Tuning a nanobody against an Spx/MgsR family regulator

The target was an Spx/MgsR family RNA polymerase-binding regulatory protein from a Gammaproteobacteria bacterium.

Target sequence: MTKIYGIRSCDTCRKALAWLASHHIKYEFIDLRADGIDEGLVRRWQKVAGWETLLNKRSITWRKIPPFDREDLNADKACELILSFPTVMKRPVLDNGKQVILGFNGLSYDKLQLK

Starting nanobody, numbered sequentially along the chain: QVQLVESGGGLVQAGDSLRLSCAASGRFFSLYSMGWFRQALGKEREFVAVIRGFDDDTYYTDSVKGRFTISRDNAKNTVYLQMNSLKPEDTAVYYCARGKRFYVPNPDLPENYAYWGQGTQVTVSS

Folding the sequences together gives this model.
């Protein structure tokens, strides 16, 4: 079952949902700010994509953190940061149990149709 | 290891003001919730105020609203409690505390704080 984690008001999330719908891919949408993400899930995404790659350093949330508090981050602190302030993470996250895709562009989502 | 050191307590008269400070060591200060608790002689430790990490939202127990103000200076790793219009009922040892995690869902519960200062005595005479 393909799950897509994000925020419905986010433009990138809307594009990803539209792409999935237009390609007739069934999915479950999970709001990042609901109780739908936990430490185990974030750790899985970190293992697959790398903990630094999972962070959205262009986000307003990231930029509001004083520079000295975002330096020397590690996987554990990045996980805690994401769980506490989910908007610091790249969105959407598509997870079908085998693939984890961060953000959206059509080229990355084309891989969902390969066999 | 995180260390918290309170200062600014003392003996004052009813109606006076005091400002408490809590200097914190450790990384990521701006992300942690910081709280003030107090314990009067023979009573349990009770919540006074919290300033949340990141967004700096504040919460106060009802008996201090409008009189006490919690604030923080992230550059100095310091949290403050400005106490105005002090009453004899405010007499207690005041403790600074730092959350166990960045987000503290029930900030009025002592069990959600991992680190505590040694306390500073505030005594308000009539």
């Amino acid at each position: 079952m393909t799950k897509i984690y994000g925020i419905r008001s986010c433009d990138t999330c809307r594009k990803a949902l539209a792409w999935l719908a237009s390609h007739h891919i069934k999915y479950e949408f999970i709001d990042l700010r609901a109780d739908g993400i936990d430490e185990g899930l974030v750790r899985r995404w970190q293992k697959v994509a790398g903990w630094e790659t999972l962070l959205n350093k262009r986000s307003i949330t990231w930029r509001k953190i004083p520079p000295f508090d975002r330096e020397d981050l590690n996987a554990d602190k990045a996980c805690e940061l994401i769980l506490s302030f989910p908007t610091v993470m790249k969105r959407p996250v598509l997870d079908n149990g085998k693939q984890v895709i961060l953000g959206f562009n059509g080229l990355s989502y084309d891989k969902l149709q390969l066999k | 290891q995180v260390q918290l050191v309170e200062s600014g307590g003392g003996l004052v008269q009813a109606g006076d003001s005091l400002r408490l400070s809590c200097a914190a060591s450790g990384r990521f200060f701006s992300l942690y919730s910081m709280g003030w608790f107090r314990q009067a002689l023979g009573k349990e430790r009770e919540f006074v105020a919290v300033i949340r990490g990141f967004d700096d939202d504040t919460y106060y127990t009802d008996s201090v609203k409008g009189r006490f103000t919690i604030s923080r200076d992230n550059a100095k790793n310091t949290v403050y409690l400005q106490m105005n219009s002090l009453k004899p009922e405010d007499t207690a040892v005041y403790y600074c505390a730092r959350g166990k995690r960045f987000y503290v869902p029930n900030p009025d519960l002592p069990e959600n704080y991992a680190y505590w200062g040694q306390g500073t005595q505030v005594t308000v005479s009539s």

All structures and binding changes here were computed by a structure prediction model, and none was measured.

The first step, Tyr32Arg/Phe102Asn, was predicted to bind far more weakly than the starting nanobody. Tyr32 in CDR1 had hydrogen-bonded to the target's Lys77, and Phe102 in CDR3 had rested on its Glu80 and Leu81. The variant had no reliable pose. Arginine may have repelled the lysine, while asparagine offered little hydrophobic surface.

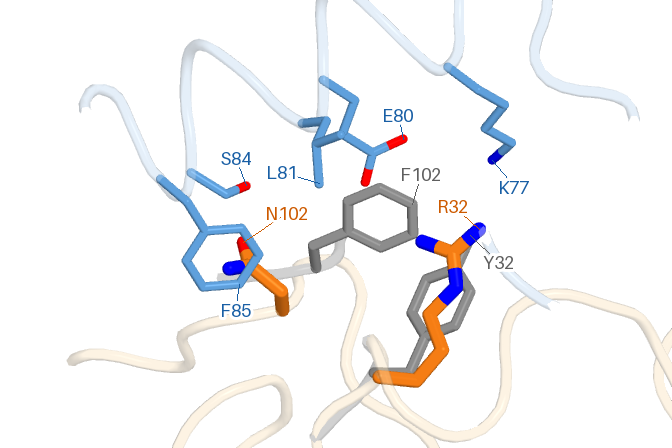
Tyr32Arg/Phe102Asn overlaid on the earlier pose near Lys77, Glu80 and Leu81, with old side chains gray, new ones orange and target residues blue. Throughout, dashed lines are the polar contacts of just the one model drawn; the text goes by what most predictions agree on, which may be fewer bonds.

With Ser30Gly/Tyr103Phe, predicted affinity fell sharply. Ser30 in CDR1 had touched the target's Pro66 and hydrogen-bonded to its Asp69 through both backbone and side chain, while Tyr103 in CDR3 lay against target Ser84. Each mutation removed a hydroxyl, and either could explain why the model no longer placed the nanobody confidently.

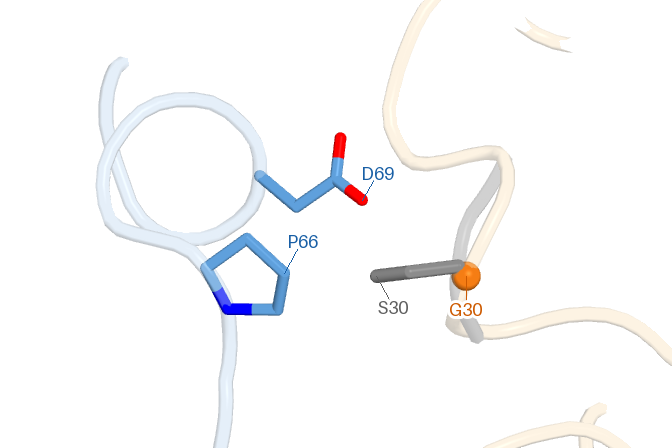
Ser30Gly overlaid on the earlier pose beside target Pro66 and Asp69.

Phe54Val/Pro105Ser was expected to enhance affinity and became the current lead. In CDR2, valine kept phenylalanine's contacts with target Lys64, Ile65 and Phe85, giving up Thr61. The neighboring nanobody Asp55 gained a salt bridge to Lys64, perhaps because the smaller side chain let the loop settle differently. Position 105 in CDR3 made no stable contact before or after, though an indirect contribution remained possible.

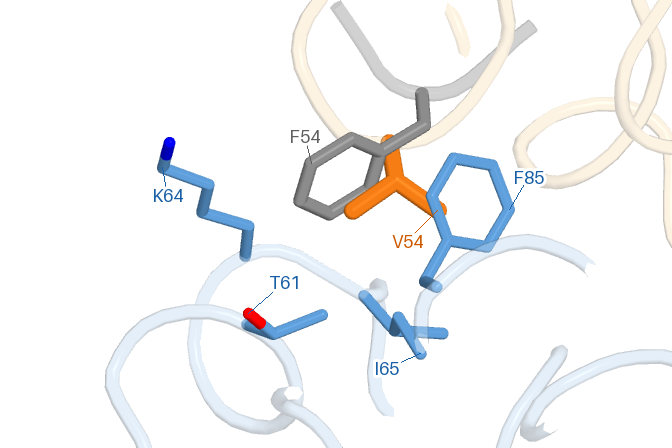
Phe54Val with target Thr61, Lys64, Ile65 and Phe85.

Ser30Tyr/Phe102Val made the modelled interaction much weaker than the current lead's, leaving no dependable pose. Tyrosine has a hydroxyl, but probably holds it too far out to reproduce serine's bond to target Asp69. Valine, meanwhile, would cover less of target Leu81 than the ring had.

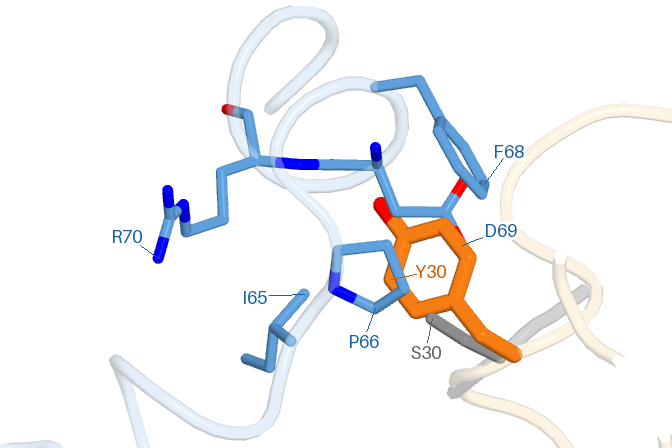
Ser30Tyr overlaid on the earlier pose near target Ile65, Pro66 and Asp69.

Arg101Asn/Tyr103Phe was predicted to be strongly deleterious. Arg101 in CDR3 had only grazed the target's Glu80, and Tyr103 had leaned on its Ser84. Such modest contacts did not explain the loss of a clear pose, though both residues may have supported the loop's shape.

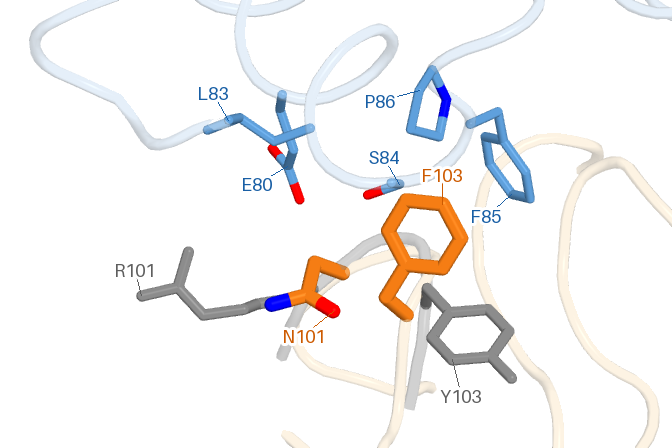
Arg101Asn/Tyr103Phe overlaid on the earlier pose near target Glu80, Ser84 and Phe85.

Next, Phe28Leu/Asp55Tyr was predicted to bind more tightly, and both mutations were carried forward. In CDR1, leucine preserved the backbone hydrogen bond to target Asp69 and the packing against Asp69, Asp72 and Lys77, losing Leu73. Tyr55 traded the salt bridge for hydrogen bonds to the backbone and side chain of target Thr61, and packed against Thr61, Lys64 and Phe85. Nanobody Val54 lost touch with Lys64, while framework Asn74 reached target Pro66. Tyrosine's ability to both pack and hydrogen-bond offered a plausible explanation, but neither mutation was tested alone.

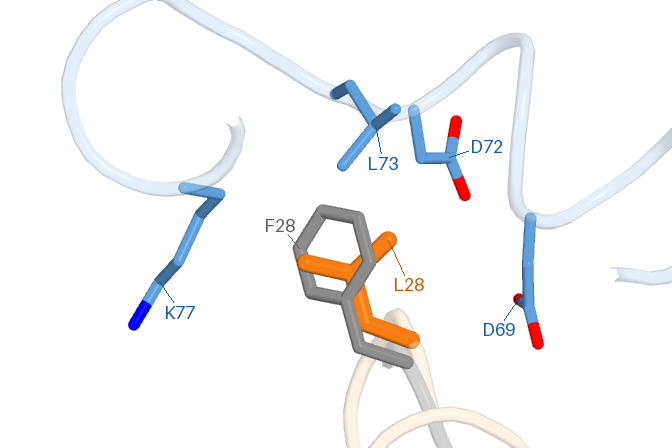
Phe28Leu with target Asp69, Asp72, Leu73 and Lys77.

Leu28Gly/Phe102Leu was expected to reduce affinity greatly, and its placement was uncertain. Glycine removed the side chain that had lain against target Asp69, Asp72 and Lys77. Leucine kept position 102 hydrophobic, but may not have matched a flat ring that by now spanned target Lys77, Glu80 and Leu81.

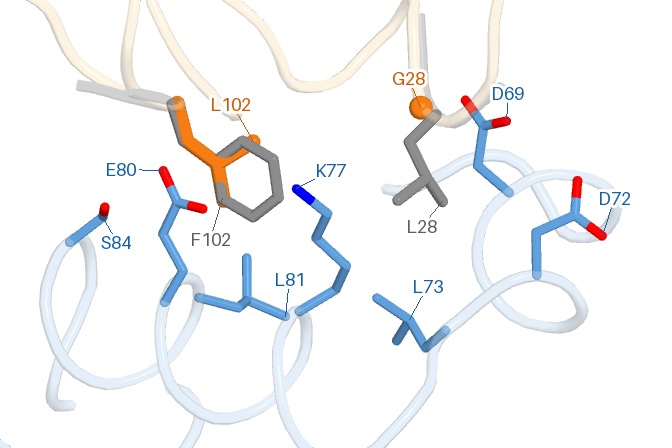
Leu28Gly/Phe102Leu overlaid on the earlier pose near target Asp69, Lys77, Glu80 and Leu81.

Predicted affinity also dropped steeply with Phe29Leu/Gly53Arg. Phe29 in CDR1 had only brushed target Asp69, as Gly53 in CDR2 had target Phe85, so lost contacts did not account for the unresolved pose. A long, charged arginine may have fitted poorly, or Phe29 may have been bracing its own loop.

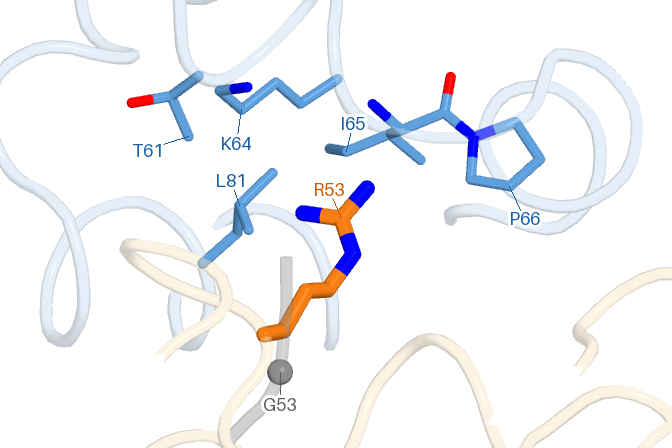
Gly53Arg overlaid on the earlier pose near target Thr61, Lys64 and Ile65.

For Tyr32Phe/Gly53His, the modelled interaction became far weaker, with no convincing pose. Phenylalanine lacked the hydroxyl for tyrosine's hydrogen bond to target Lys77. Histidine added a bulky ring where glycine had sat near target Phe85, so either change could have been responsible.

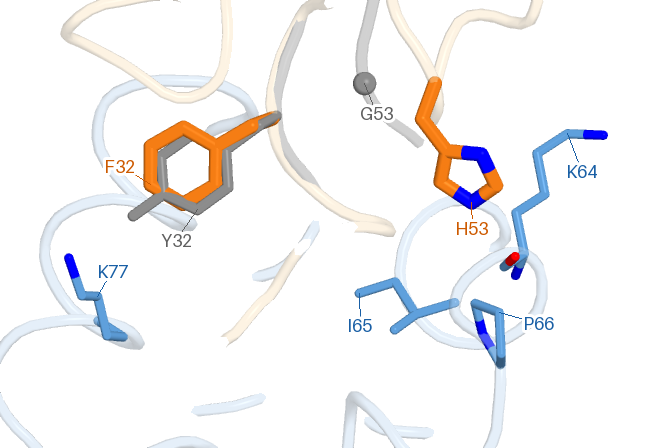
Tyr32Phe/Gly53His overlaid on the earlier pose near target Lys64, Ile65 and Lys77.

Arg27Ser/Leu28Ile was predicted to bind much more weakly and could not be positioned reliably. Serine could not replace the salt bridge from Arg27 in CDR1 to target Asp72. Isoleucine is the same size as leucine, but branches next to the backbone, which may have disturbed the hydrogen bond to target Asp69.

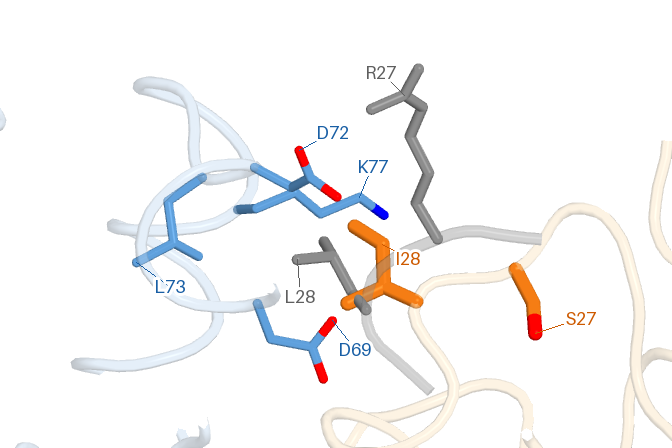
Arg27Ser/Leu28Ile overlaid on the earlier pose near target Asp69, Asp72 and Lys77.

The step to Arg101Glu/Phe102Tyr brought a large decrease in predicted affinity and no trustworthy pose. It put a negative charge near the target's Glu80, inviting repulsion. It also added a hydroxyl to the ring lying on target Leu81, where a polar group might have lacked room or a partner.

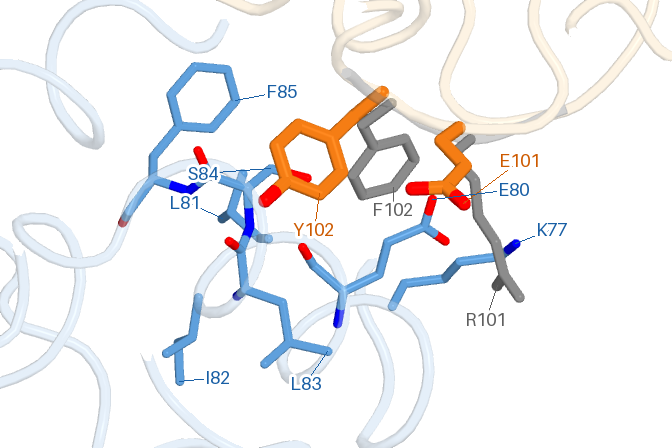
Arg101Glu/Phe102Tyr overlaid on the earlier pose near target Lys77, Glu80 and Leu81.

Leu28Gln/Tyr103Trp was expected to reduce affinity markedly. Glutamine put a polar amide where leucine had packed against target Asp69, Asp72 and Lys77, and tryptophan enlarged a residue that now hardly reached target Ser84. Without a credible pose, poorer packing and crowding were only possibilities.

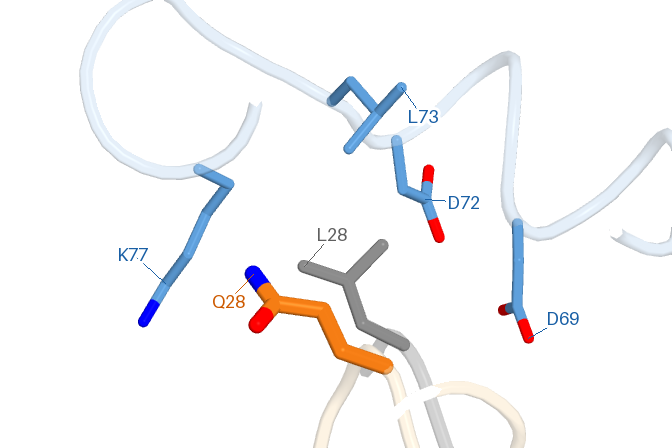
Leu28Gln overlaid on the earlier pose near target Asp69, Asp72 and Lys77.

Leu28Glu/Arg101Ile was predicted to be highly deleterious. Here the model did give a pose. Glu28 kept the backbone bond to target Asp69 and formed a salt bridge with target Lys77, but stopped packing on Asp69 and Asp72. Nanobody Tyr32 and Phe102 both lost their contacts with Lys77, and Tyr55 lost its bond to the target's Thr61 backbone. Ile101, like arginine, only skimmed target Glu80. The salt bridge and new contacts with target Phe68, Phe85 and Thr87 apparently did not compensate, perhaps because glutamate sat near two aspartates.

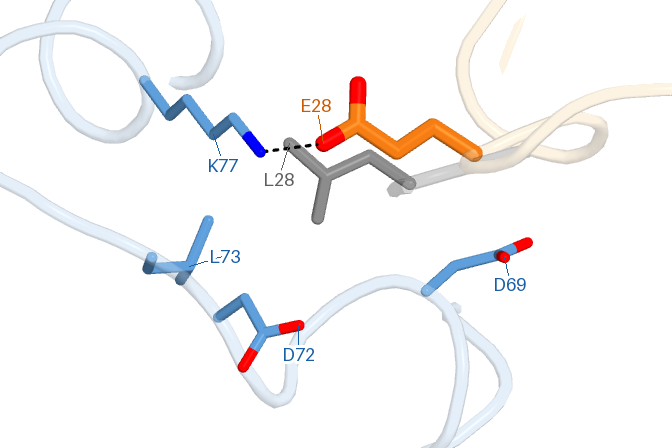
Leu28Glu with target Asp69, Asp72, Leu73 and Lys77.

Leu28Lys/Gly53Ile also left the modelled interaction much weaker, and the pose was undetermined. Lysine might have suited the target's aspartates, but would also have faced its Lys77, and neither charge seemed a good substitute for leucine's packing. Isoleucine again brought bulk to position 53.

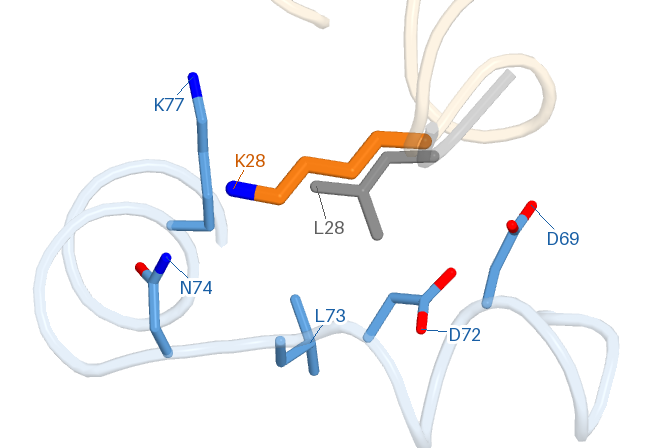
Leu28Lys overlaid on the earlier pose near target Asp69, Asp72 and Lys77.

With Arg101Lys/Phe102Glu, predicted affinity decreased greatly. The nanobody adopted a different pose, with Lys101 forming a salt bridge to target Asp35 and touching Ser84. Glu102 left the target's Lys77, Glu80 and Leu81, instead hydrogen-bonding to Ser84 and Thr87 and packing along Phe85 to Thr87. A carboxylate probably suited the original patch poorly, and the new polar contacts did not appear to make up for leaving it.

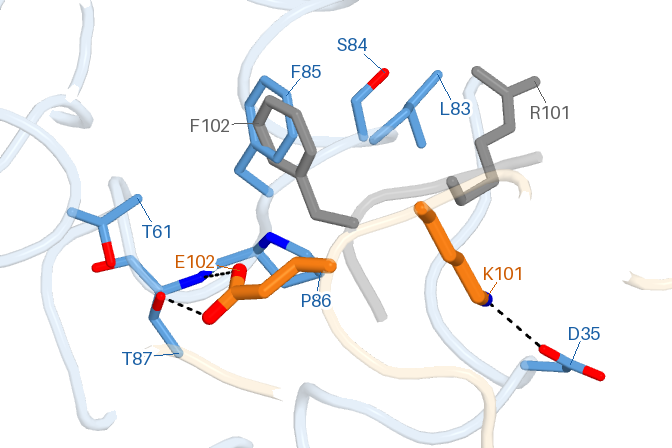
Arg101Lys/Phe102Glu with the old binder overlaid on the new pose, near target Asp35, Ser84, Phe85 and Thr87.

Leu28Pro/Arg101Lys was predicted to bind far more weakly, with no settled pose. Proline has no backbone NH, so it could not donate leucine's hydrogen bond to target Asp69. Lysine conserved the charge near target Glu80, making proline the likelier cause, though this was not isolated.

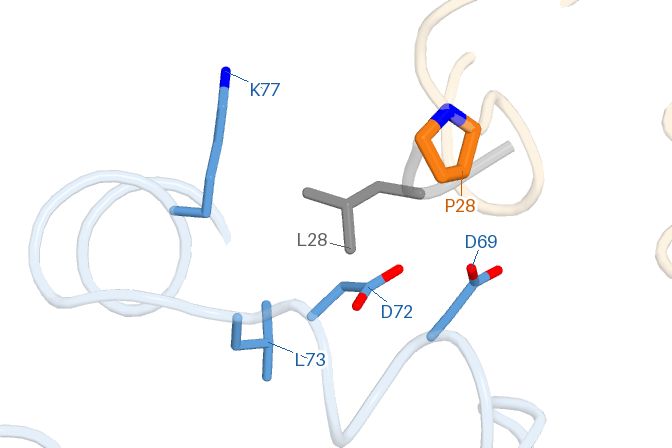
Leu28Pro overlaid on the earlier pose near target Asp69, Asp72 and Lys77.

Gly53Pro/Val104Ile was predicted to be beneficial and became the current lead. Pro53 packed against target Phe85, which glycine had only brushed. Its compact ring may have filled the space and stiffened CDR2, where arginine, histidine and isoleucine would have protruded. Nanobody Val54 regained target Lys64 and released Ile65, and Asn74 left target Pro66. Position 104 in CDR3 had no lasting contact with either side chain, though a contribution could not be excluded.

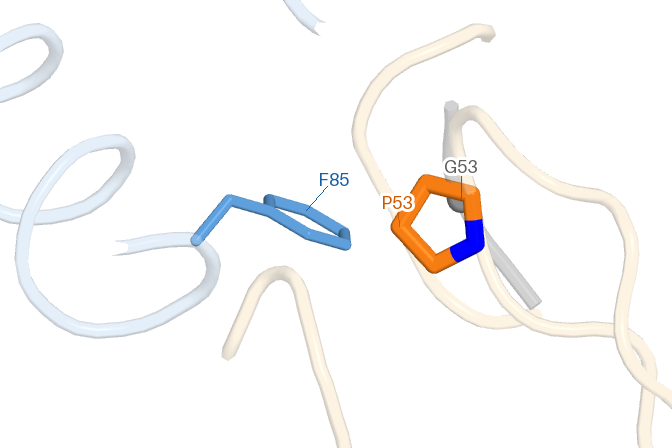
Gly53Pro beside target Phe85.

That design, Phe28Leu/Gly53Pro/Phe54Val/Asp55Tyr/Val104Ile/Pro105Ser, was the best overall. It had a confidently modelled interface and was predicted to bind far more tightly than the start.

Final sequence: QVQLVESGGGLVQAGDSLRLSCAASGRLFSLYSMGWFRQALGKEREFVAVIRPVYDDTYYTDSVKGRFTISRDNAKNTVYLQMNSLKPEDTAVYYCARGKRFYISNPDLPENYAYWGQGTQVTVSS

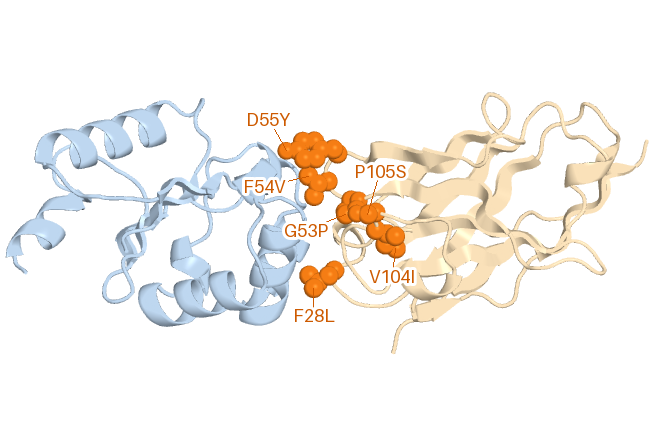
The final complex, with the target pale blue, the nanobody pale orange and side chains that differ from the start as orange spheres.

So what did this target want? Every step paired two mutations, so the preferences remained inferences. In CDR1, the predictions favored Arg27 opposite target Asp72, leucine or phenylalanine at 28 against the target's Asp69 and Lys77 side chains, a small hydroxyl at 30 for Asp69, and Tyr32 bonding to Lys77, with Leu31 on target Ile65. In CDR2, they favored compact Pro53 and Val54 followed by Tyr55, all gathered around target Phe85, with the tyrosine also bonding to Thr61. In CDR3, they favored Phe102 across target Lys77, Glu80 and Leu81, with Arg101 and Tyr103 left in place.

The predictions disfavored designs with protruding side chains at 53, any tested replacement of Phe102, or glycine, proline, isoleucine or polar residues at 28. Even on this highly charged surface, they tended to favor close packing with well-placed hydroxyls over additional salt bridges.